A glutamate sits in a loop of an iron-sulfur cluster assembly protein from Chitinophaga, next to strands lined with leucines and phenylalanines. That mix of charge and grease is the target site for the ranked series of nanobody mutants below.

The target sequence: MATTFTAPLQLTDNAAAVVKQLLQGDVEAPYLRIGVKGGGCSGMGYMLGFDALREDDDLFEIAGIPVIIKKAHGMYLVGLEVDYQDQDDVRGFVFRKPE

The starting nanobody: EVQLVESGGGVVQPGGSLRLSCAASGFAIRRARMYWYRQAAGIERELIASISFKGIKIYVKSVKGRFTISRDNSENTMYLQMNSLRAEDTGLYYCAKRVLILPHGPGAKDETTAYWGQGTLVTVSS

Computed backbone of the complex, before any changes:
Amino acid sequence: MATTFTAPLQLTDNAAAVVKQLLQGDVEAPYLRIGVKGGGCSGMGYMLGFDALREDDDLFEIAGIPVIIKKAHGMYLVGLEVDYQDQDDVRGFVFRKPE
Amino acid sequence: EVQLVESGGGVVQPGGSLRLSCAASGFAIRRARMYWYRQAAGIERELIASISFKGIKIYVKSVKGRFTISRDNSENTMYLQMNSLRAEDTGLYYCAKRVLILPHGPGAKDETTAYWGQGTLVTVSS
């Protein structure tokens, strides 16, 4: 039995708006994947992208966005905030952990 | 666990027809943009057709009007109907699924990764 759990992360209004605009275009799939890459001693990075739902994913609705997270990644994303910046020479998604 | 398996290739005379299949597992084909590529000897793989999750079909000029991409969601299978085949259509045909990684942080760039099948050979000869 599959259930939808409370989402481990948040999208700011800025990030959600950008994702919604991108989803109106010609993207690879209608789901926003958020996950981790690397890991281990040298550090863990976050990633996001558009992808299809897989059997090892959990599906959430976050700020009106269908978000998929690999089950194995979920614990590493707890408390994460995803924002979008568009200032100076910095333009793009950013990941933050609240203090 | 994403897997793609092409089939339906074979030998056919010019002007003939073939229907290729791409059976997918590990994801729902209805919810992904799917691609057909082909590779002739000595040439890099080239995109020939795609179908978006919204059902929008795009073809390159050399196959438009002769090839039709479609999918059957109940069988989780994509098809390529190839009509009016020519000798230059000879090659190894692949289906593909891609993932777009969005940039984040300073200096980050878009990147795309792809999952491929093993390919199915199409030979057009008299």

Every structure and binding change here is computed from a predicted complex, and none is measured. Residues are numbered straight along each chain, without an antibody numbering scheme. Each mutant is built on and compared with the best design so far, called the parent, and all substitutions are in the binder.

The first mutant has arginine in place of His104, a CDR3 residue that rests on the target's Phe93 and Phe95 and hydrogen-bonds to its Tyr46 backbone. Modelled in complex, it is seemingly a weaker binder, and it has no reliable placement. A compact ring probably suits this aromatic patch better than a long, charged chain.

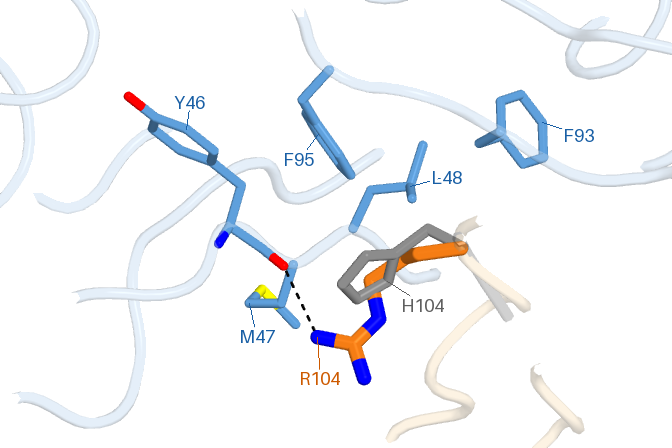
Arginine (orange) in place of His104 (gray), with target residues in blue, including Tyr46, Phe93 and Phe95. Dashes in these pictures mark polar contacts in a single prediction; the text counts only contacts that most of the models share.

Next come lysine in place of Ile58 in CDR2 and lysine in place of Arg98 in CDR3. The old residues only graze the target's Asp26 and Glu28 (the loop glutamate), respectively. Introduced together, the substitutions are predicted to improve binding, and this mutant becomes the parent. Lys58 forms a salt bridge with Asp26, and Lys98 settles against Glu28. Both plausibly suit the acidic loop, but neither is tested alone.

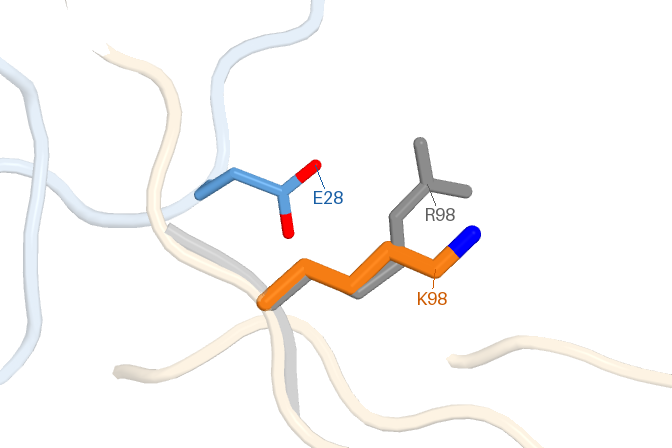
Lysine in place of Arg98, beside the target's Glu28.

Arginine in place of Leu102 alters a CDR3 residue nestled among the target's Leu22, Leu48, Gly49, Phe50 and Phe93, with a backbone hydrogen bond to Leu48. Per the model, binding moves sharply downward. No trustworthy complex emerges, likely because burying a charge among these hydrophobic residues is costly.

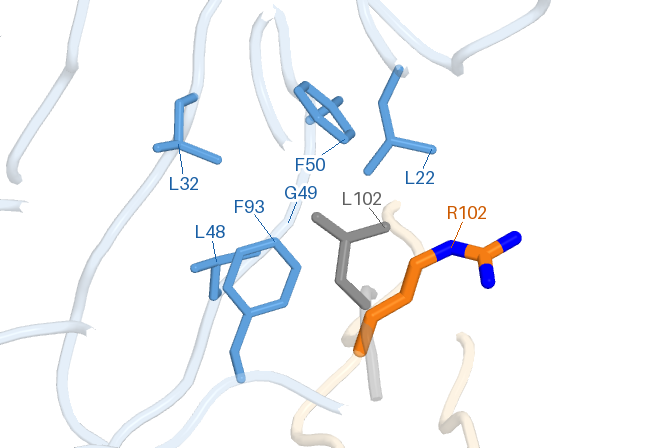
Arginine in place of Leu102, with the target's Leu22, Leu48, Phe50 and Phe93.

In CDR2, leucine in place of Phe53 replaces a ring lying across the target's Val27, Ala29 and Pro30. The modelled mutant appears to bind more weakly. Leucine keeps Ala29 and Pro30 but misses Val27, and the binder's Lys58 loses its salt bridge. The broad ring may help hold CDR2 against the target loop.

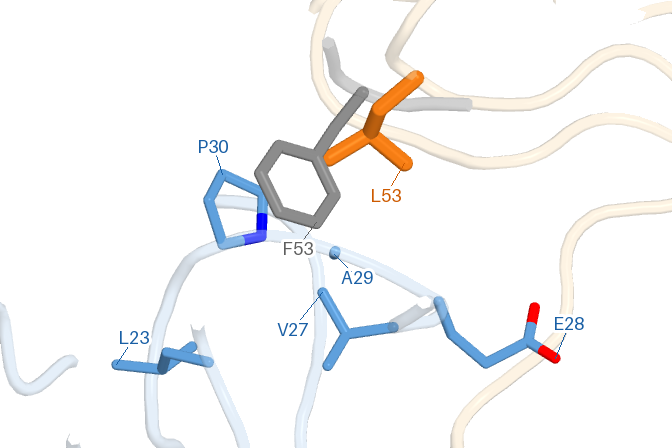
Leucine in place of Phe53, with the target's Val27, Ala29 and Pro30.

Next door, tyrosine in place of Lys54 changes a residue that just brushes the target's Leu23, Gln24 and Gly25. In this binder, the substitution has essentially no predicted effect, so the parent stays. Tyrosine merely skims Leu23, which suggests that neither side chain contributes much.

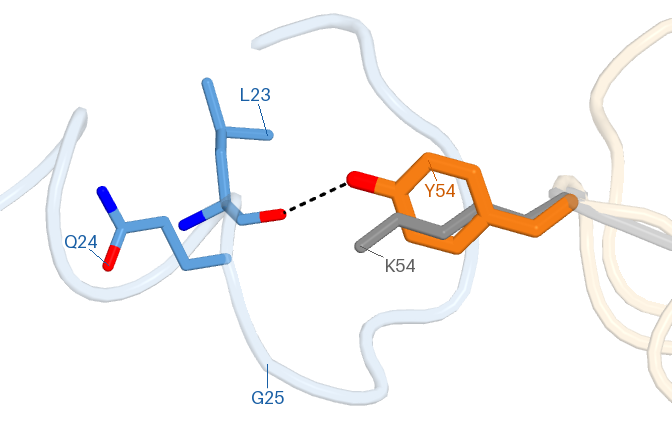
Tyrosine in place of Lys54, near the target's Leu23, Gln24 and Gly25.

Phenylalanine in place of Leu102 returns to the hydrophobic pocket around the target's Leu48 and Phe50. Relative to the parent, computed binding moves downward. The ring keeps leucine's contacts and backbone hydrogen bond, but the binder's His104 comes off the target's Phe93. Shape seems to matter as well as greasiness, with the larger residue perhaps crowding its neighbour.

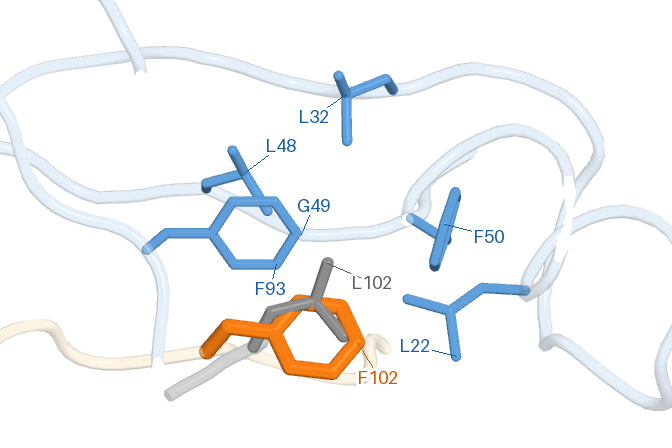
Phenylalanine in place of Leu102, with the target's Leu22, Leu48, Phe50 and Phe93.

At the base of CDR3, serine goes in place of Lys97, which forms a salt bridge with the target's Asp51 while sitting near the like charge of its Arg54. Modelled with the target, this mutant looks like a far weaker binder. Its position is too uncertain to read contacts from, but serine has neither the charge nor the reach of lysine, a likely cause.

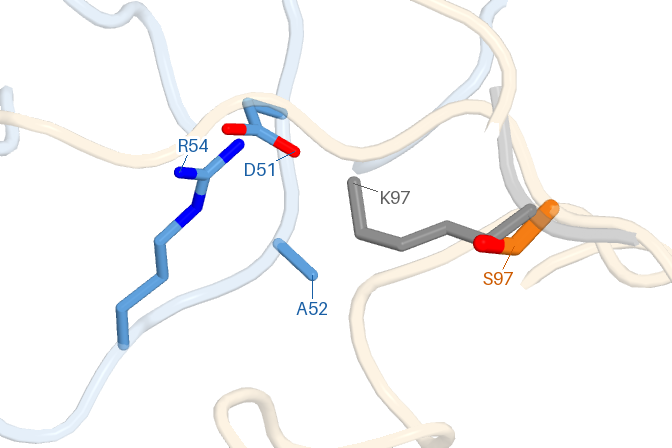
Serine in place of Lys97, laid onto the parent's pose, with the target's Asp51, Ala52 and Arg54.

Tryptophan in place of Lys97 exchanges the same salt bridge for a large ring. The substitution is predicted to impair binding. Tryptophan lies against the target's Asp51, Ala52 and Arg54. That packing may explain why it costs less than serine, though it apparently cannot replace the charge pair.

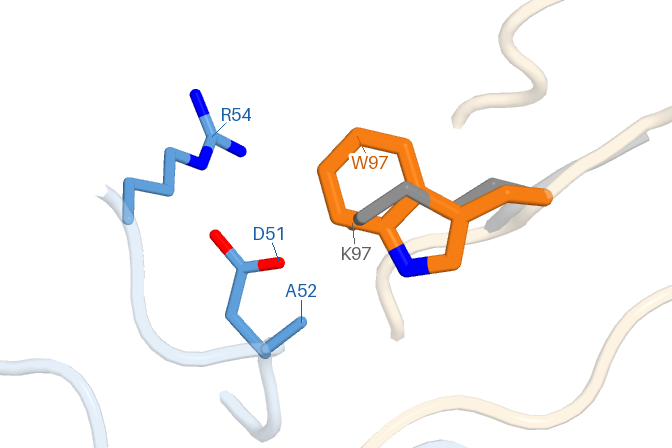
Tryptophan in place of Lys97, with the target's Asp51, Ala52 and Arg54.

Another mutant combines aspartate in place of Phe27, a CDR1 residue touching the target's Ala52, with leucine in place of Phe53, the ring on the target loop. Per the model, binding falls. Asp27 hydrogen-bonds to the backbone of the target's Leu53, and the new leucine retains the ring's partners, but the binder's Lys58 bridge is lost again. Since the leucine is unfavorable alone, the aspartate's own effect is unclear.

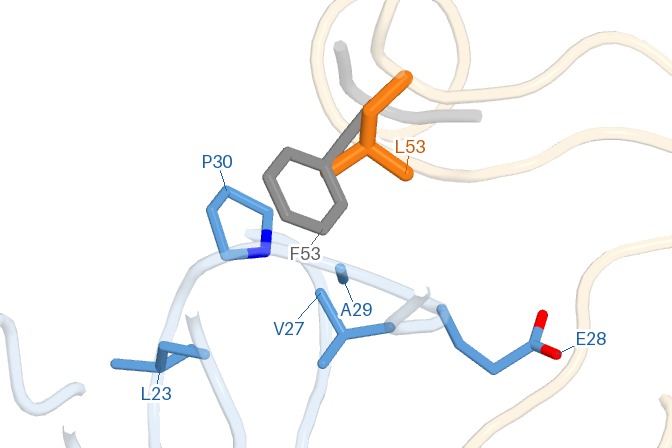
Leucine in place of Phe53 in the double mutant, with the target's Val27, Ala29 and Pro30.

Glutamine in place of Leu100 changes a CDR3 residue whose backbone pairs with that of the target's Phe50. In the modelled complex it seems no different as a binder, and it is not kept. Glutamine preserves the pairing, touches the target's Glu28 and Phe50, and hydrogen-bonds to the Glu28 backbone. These additions may only repay the cost of taking a polar group out of water.

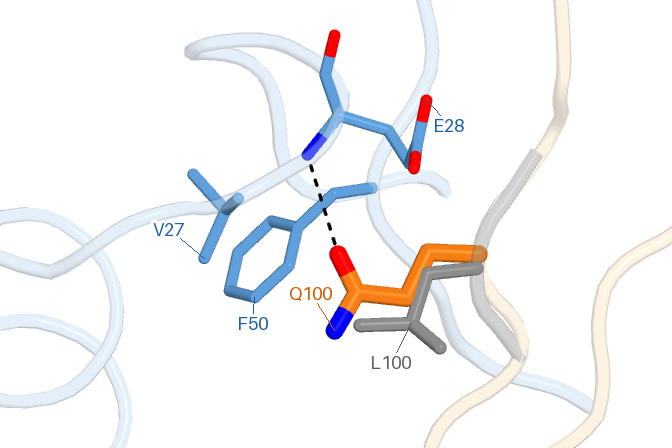
Glutamine in place of Leu100, with the target's Val27, Glu28 and Phe50.

Histidine in place of Tyr35 in CDR1 arrives with tryptophan in place of Val99 in CDR3. The tyrosine hydrogen-bonds to the target's Glu28, and the valine leans on its Asp51. Together the substitutions are expected to impair binding, and the model cannot settle on an arrangement. A lost hydrogen bond, excess bulk or both could be responsible.

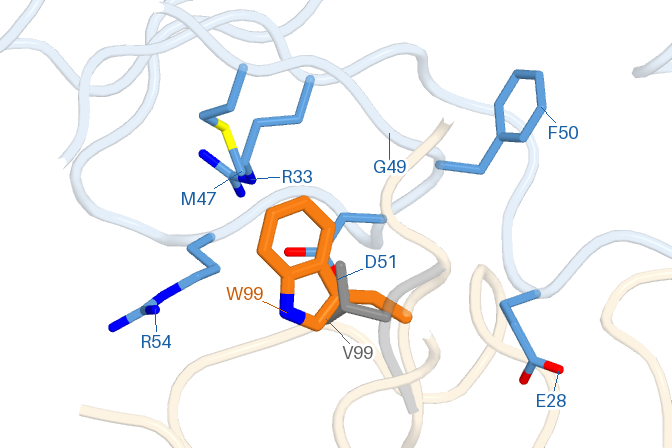
Tryptophan in place of Val99, with target residues including Glu28, Phe50 and Asp51.

Valine in place of Phe53 puts a short, branched side chain where the ring spans the target's Val27, Ala29 and Pro30. Predicted binding moves downward. Valine reaches only Pro30, and the binder's Lys58 again parts from the target's Asp26. As with leucine, a smaller residue seems less able to seat CDR2.

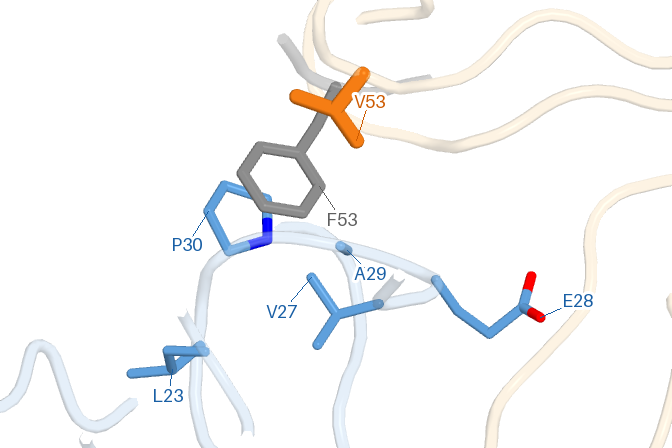
Valine in place of Phe53, with the target's Val27, Ala29 and Pro30.

Leucine in place of Lys54 revisits the glancing contact with the target's Leu23, Gln24 and Gly25. As modelled, the mutant binds about as well as the parent, which stays. Leucine finds no lasting contact, consistent with a position on the rim of the interface.

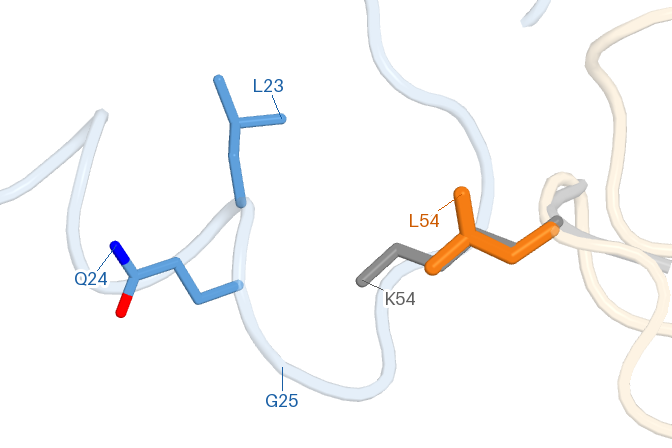
Leucine in place of Lys54, near the target's Leu23, Gln24 and Gly25.

In CDR3, tryptophan goes in place of Ile101, which just brushes the target's Met47, Leu48 and Gly49. The substitution is predicted to improve binding greatly, and this mutant becomes the parent. Trp101 lies against that stretch of strand and reaches the target's Arg33, while the binder's Leu102 gives up its contact with Gly49. Glycine has no side chain, so it probably leaves a shelf that the wide indole ring can cover.

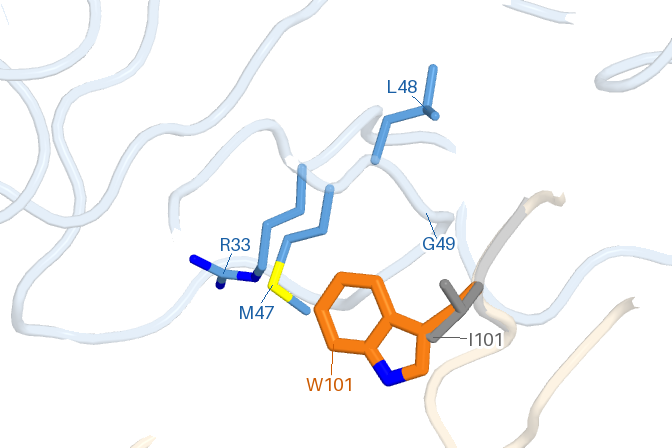
Tryptophan in place of Ile101, with the target's Arg33, Met47, Leu48 and Gly49.

Tyrosine in place of Trp101 puts a different aromatic on that same surface. Per the model, binding drops relative to the new parent. Tyrosine holds only the target's Met47, although the binder's His104 gains contact with the target's Leu48. A single ring appears too small to span the shelf.

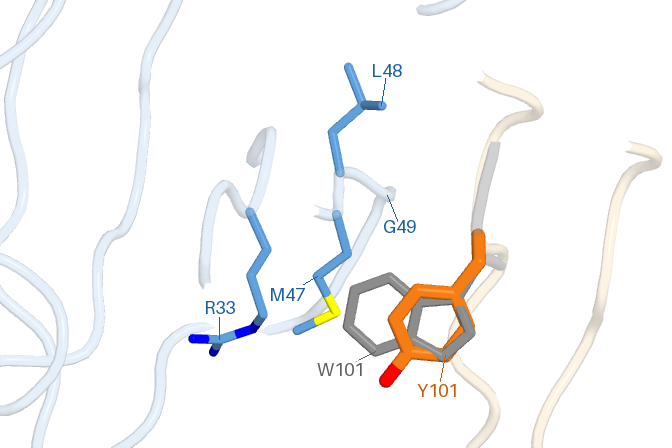
Tyrosine in place of Trp101, with the target's Arg33, Met47, Leu48 and Gly49.

Phenylalanine in place of Trp101 offers that surface a ring with no polar group. The modelled mutant is seemingly a much weaker binder. It too touches only the target's Met47, again pointing to lost coverage. The contacts do not clearly explain why it fares worse than tyrosine.

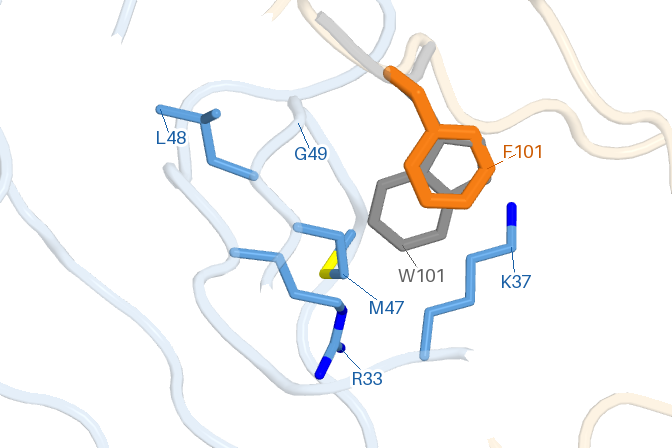
Phenylalanine in place of Trp101, with target residues including Arg33, Met47 and Gly49.

In CDR1, phenylalanine in place of Ala32 enlarges a residue that scarcely reaches the target's Glu28, Ala29 and Ala52. The substitution is predicted to impair binding. The ring presses on those residues and the target's Asp51, and other contacts shift. The binder's Arg33 gains a salt bridge to the target's Glu28, which the binder's Phe53 now touches and its Lys98 leaves. The binder's Phe27 moves from the target's Arg54 to Ala52, and the binder's Ala28 loses a backbone hydrogen bond. The ring may be too bulky, but the contacts do not establish that.

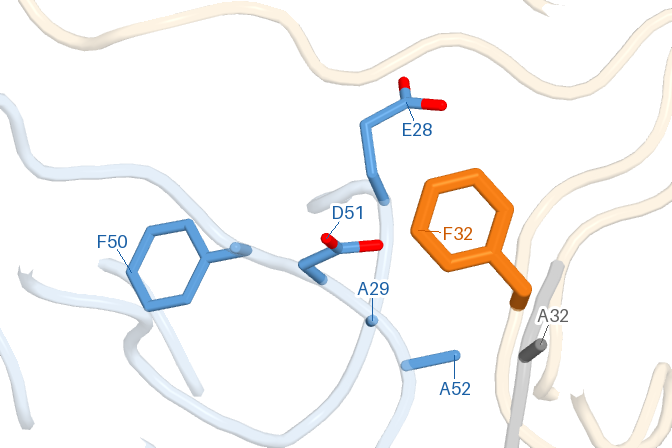
Phenylalanine in place of Ala32, with the target's Glu28, Ala29, Asp51 and Ala52.

Aspartate in place of Arg31 reverses the charge of a CDR1 residue resting on the target's Pro30 and Tyr31. Computed binding moves upward, and this mutant becomes the parent. Asp31 sits against the target's Ala52. The surrounding contacts shift just as they do with phenylalanine in place of Ala32, so those shifts alone cannot explain the gain. The shorter side chain may simply fit more easily.

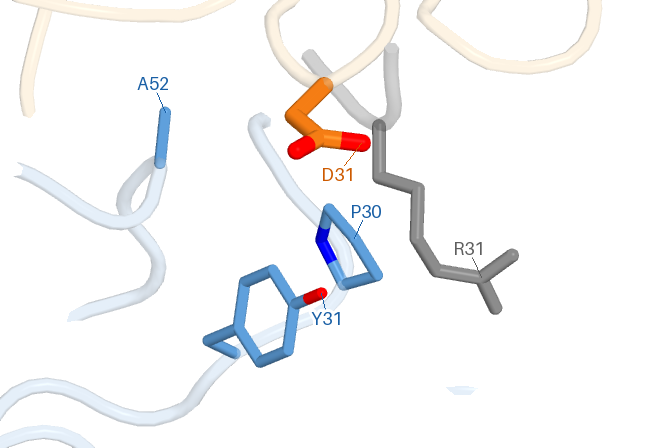
Aspartate in place of Arg31, with the target's Pro30, Tyr31 and Ala52.

Arginine in place of Lys54 keeps the charge of a residue that, in this parent, hydrogen-bonds to the backbone of the target's Gly25. Modelled in complex, the mutant seems no different as a binder, and lysine stays. Arginine adds a hydrogen bond to the target's Leu23 backbone, but such bonds on the rim probably gain little over bonds to water.

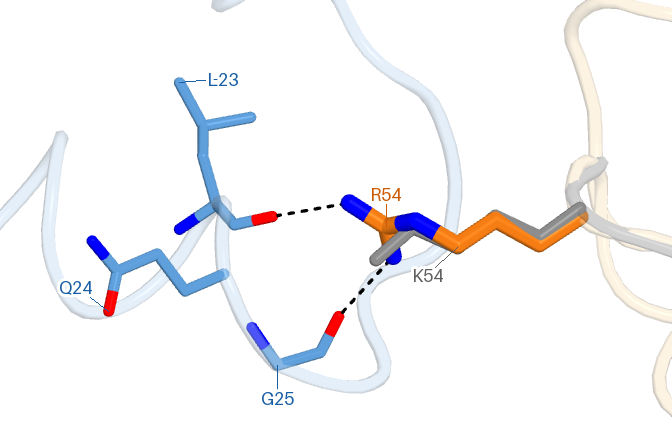
Arginine in place of the binder's Lys54, near the target's Leu23, Gln24 and Gly25.

The best design overall carries aspartate in place of Arg31, lysine in place of both Ile58 and Arg98, and tryptophan in place of Ile101. Its complex is predicted with confidence, and it is expected to bind far better than the start.

Its sequence: EVQLVESGGGVVQPGGSLRLSCAASGFAIRDARMYWYRQAAGIERELIASISFKGIKKYVKSVKGRFTISRDNSENTMYLQMNSLRAEDTGLYYCAKKVLWLPHGPGAKDETTAYWGQGTLVTVSS

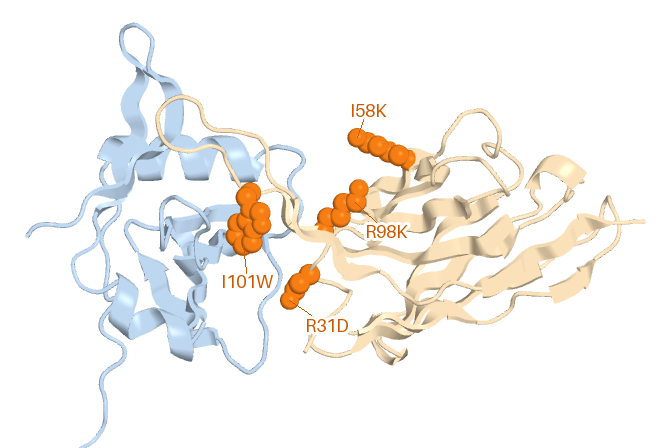
The final complex, with the target pale blue, the binder pale orange and the side chains that differ from the start as orange spheres.

Against this target, the predictions favor a CDR3 that pairs its backbone with the target's strands and covers them with well-fitted side chains. That means tryptophan at binder position 101 over the target's Met47 to Gly49, leucine at 102 in the hydrophobic pocket, and histidine at 104 against the target's Phe93 and Phe95.

Around that core, they favor partners for the target's acids: Lys97 for Asp51, and the binder's Arg33, Tyr35 and Lys58 for Asp26 and Glu28, though Lys58 is tested only alongside Lys98. Phenylalanine at binder position 53 suits the target loop. Positive charge is not preferred everywhere, since aspartate outranks arginine at 31, while binder positions 54 and 100 tolerate the substitutions tried.

The predictions argue against smaller side chains at binder positions 53 and 101, arginine at 102 or 104, phenylalanine at 32 or 102, and giving up the lysine at 97. Extra contacts alone are a poor guide, and the favored side chain seems to be the one whose size and charge match the surface it meets.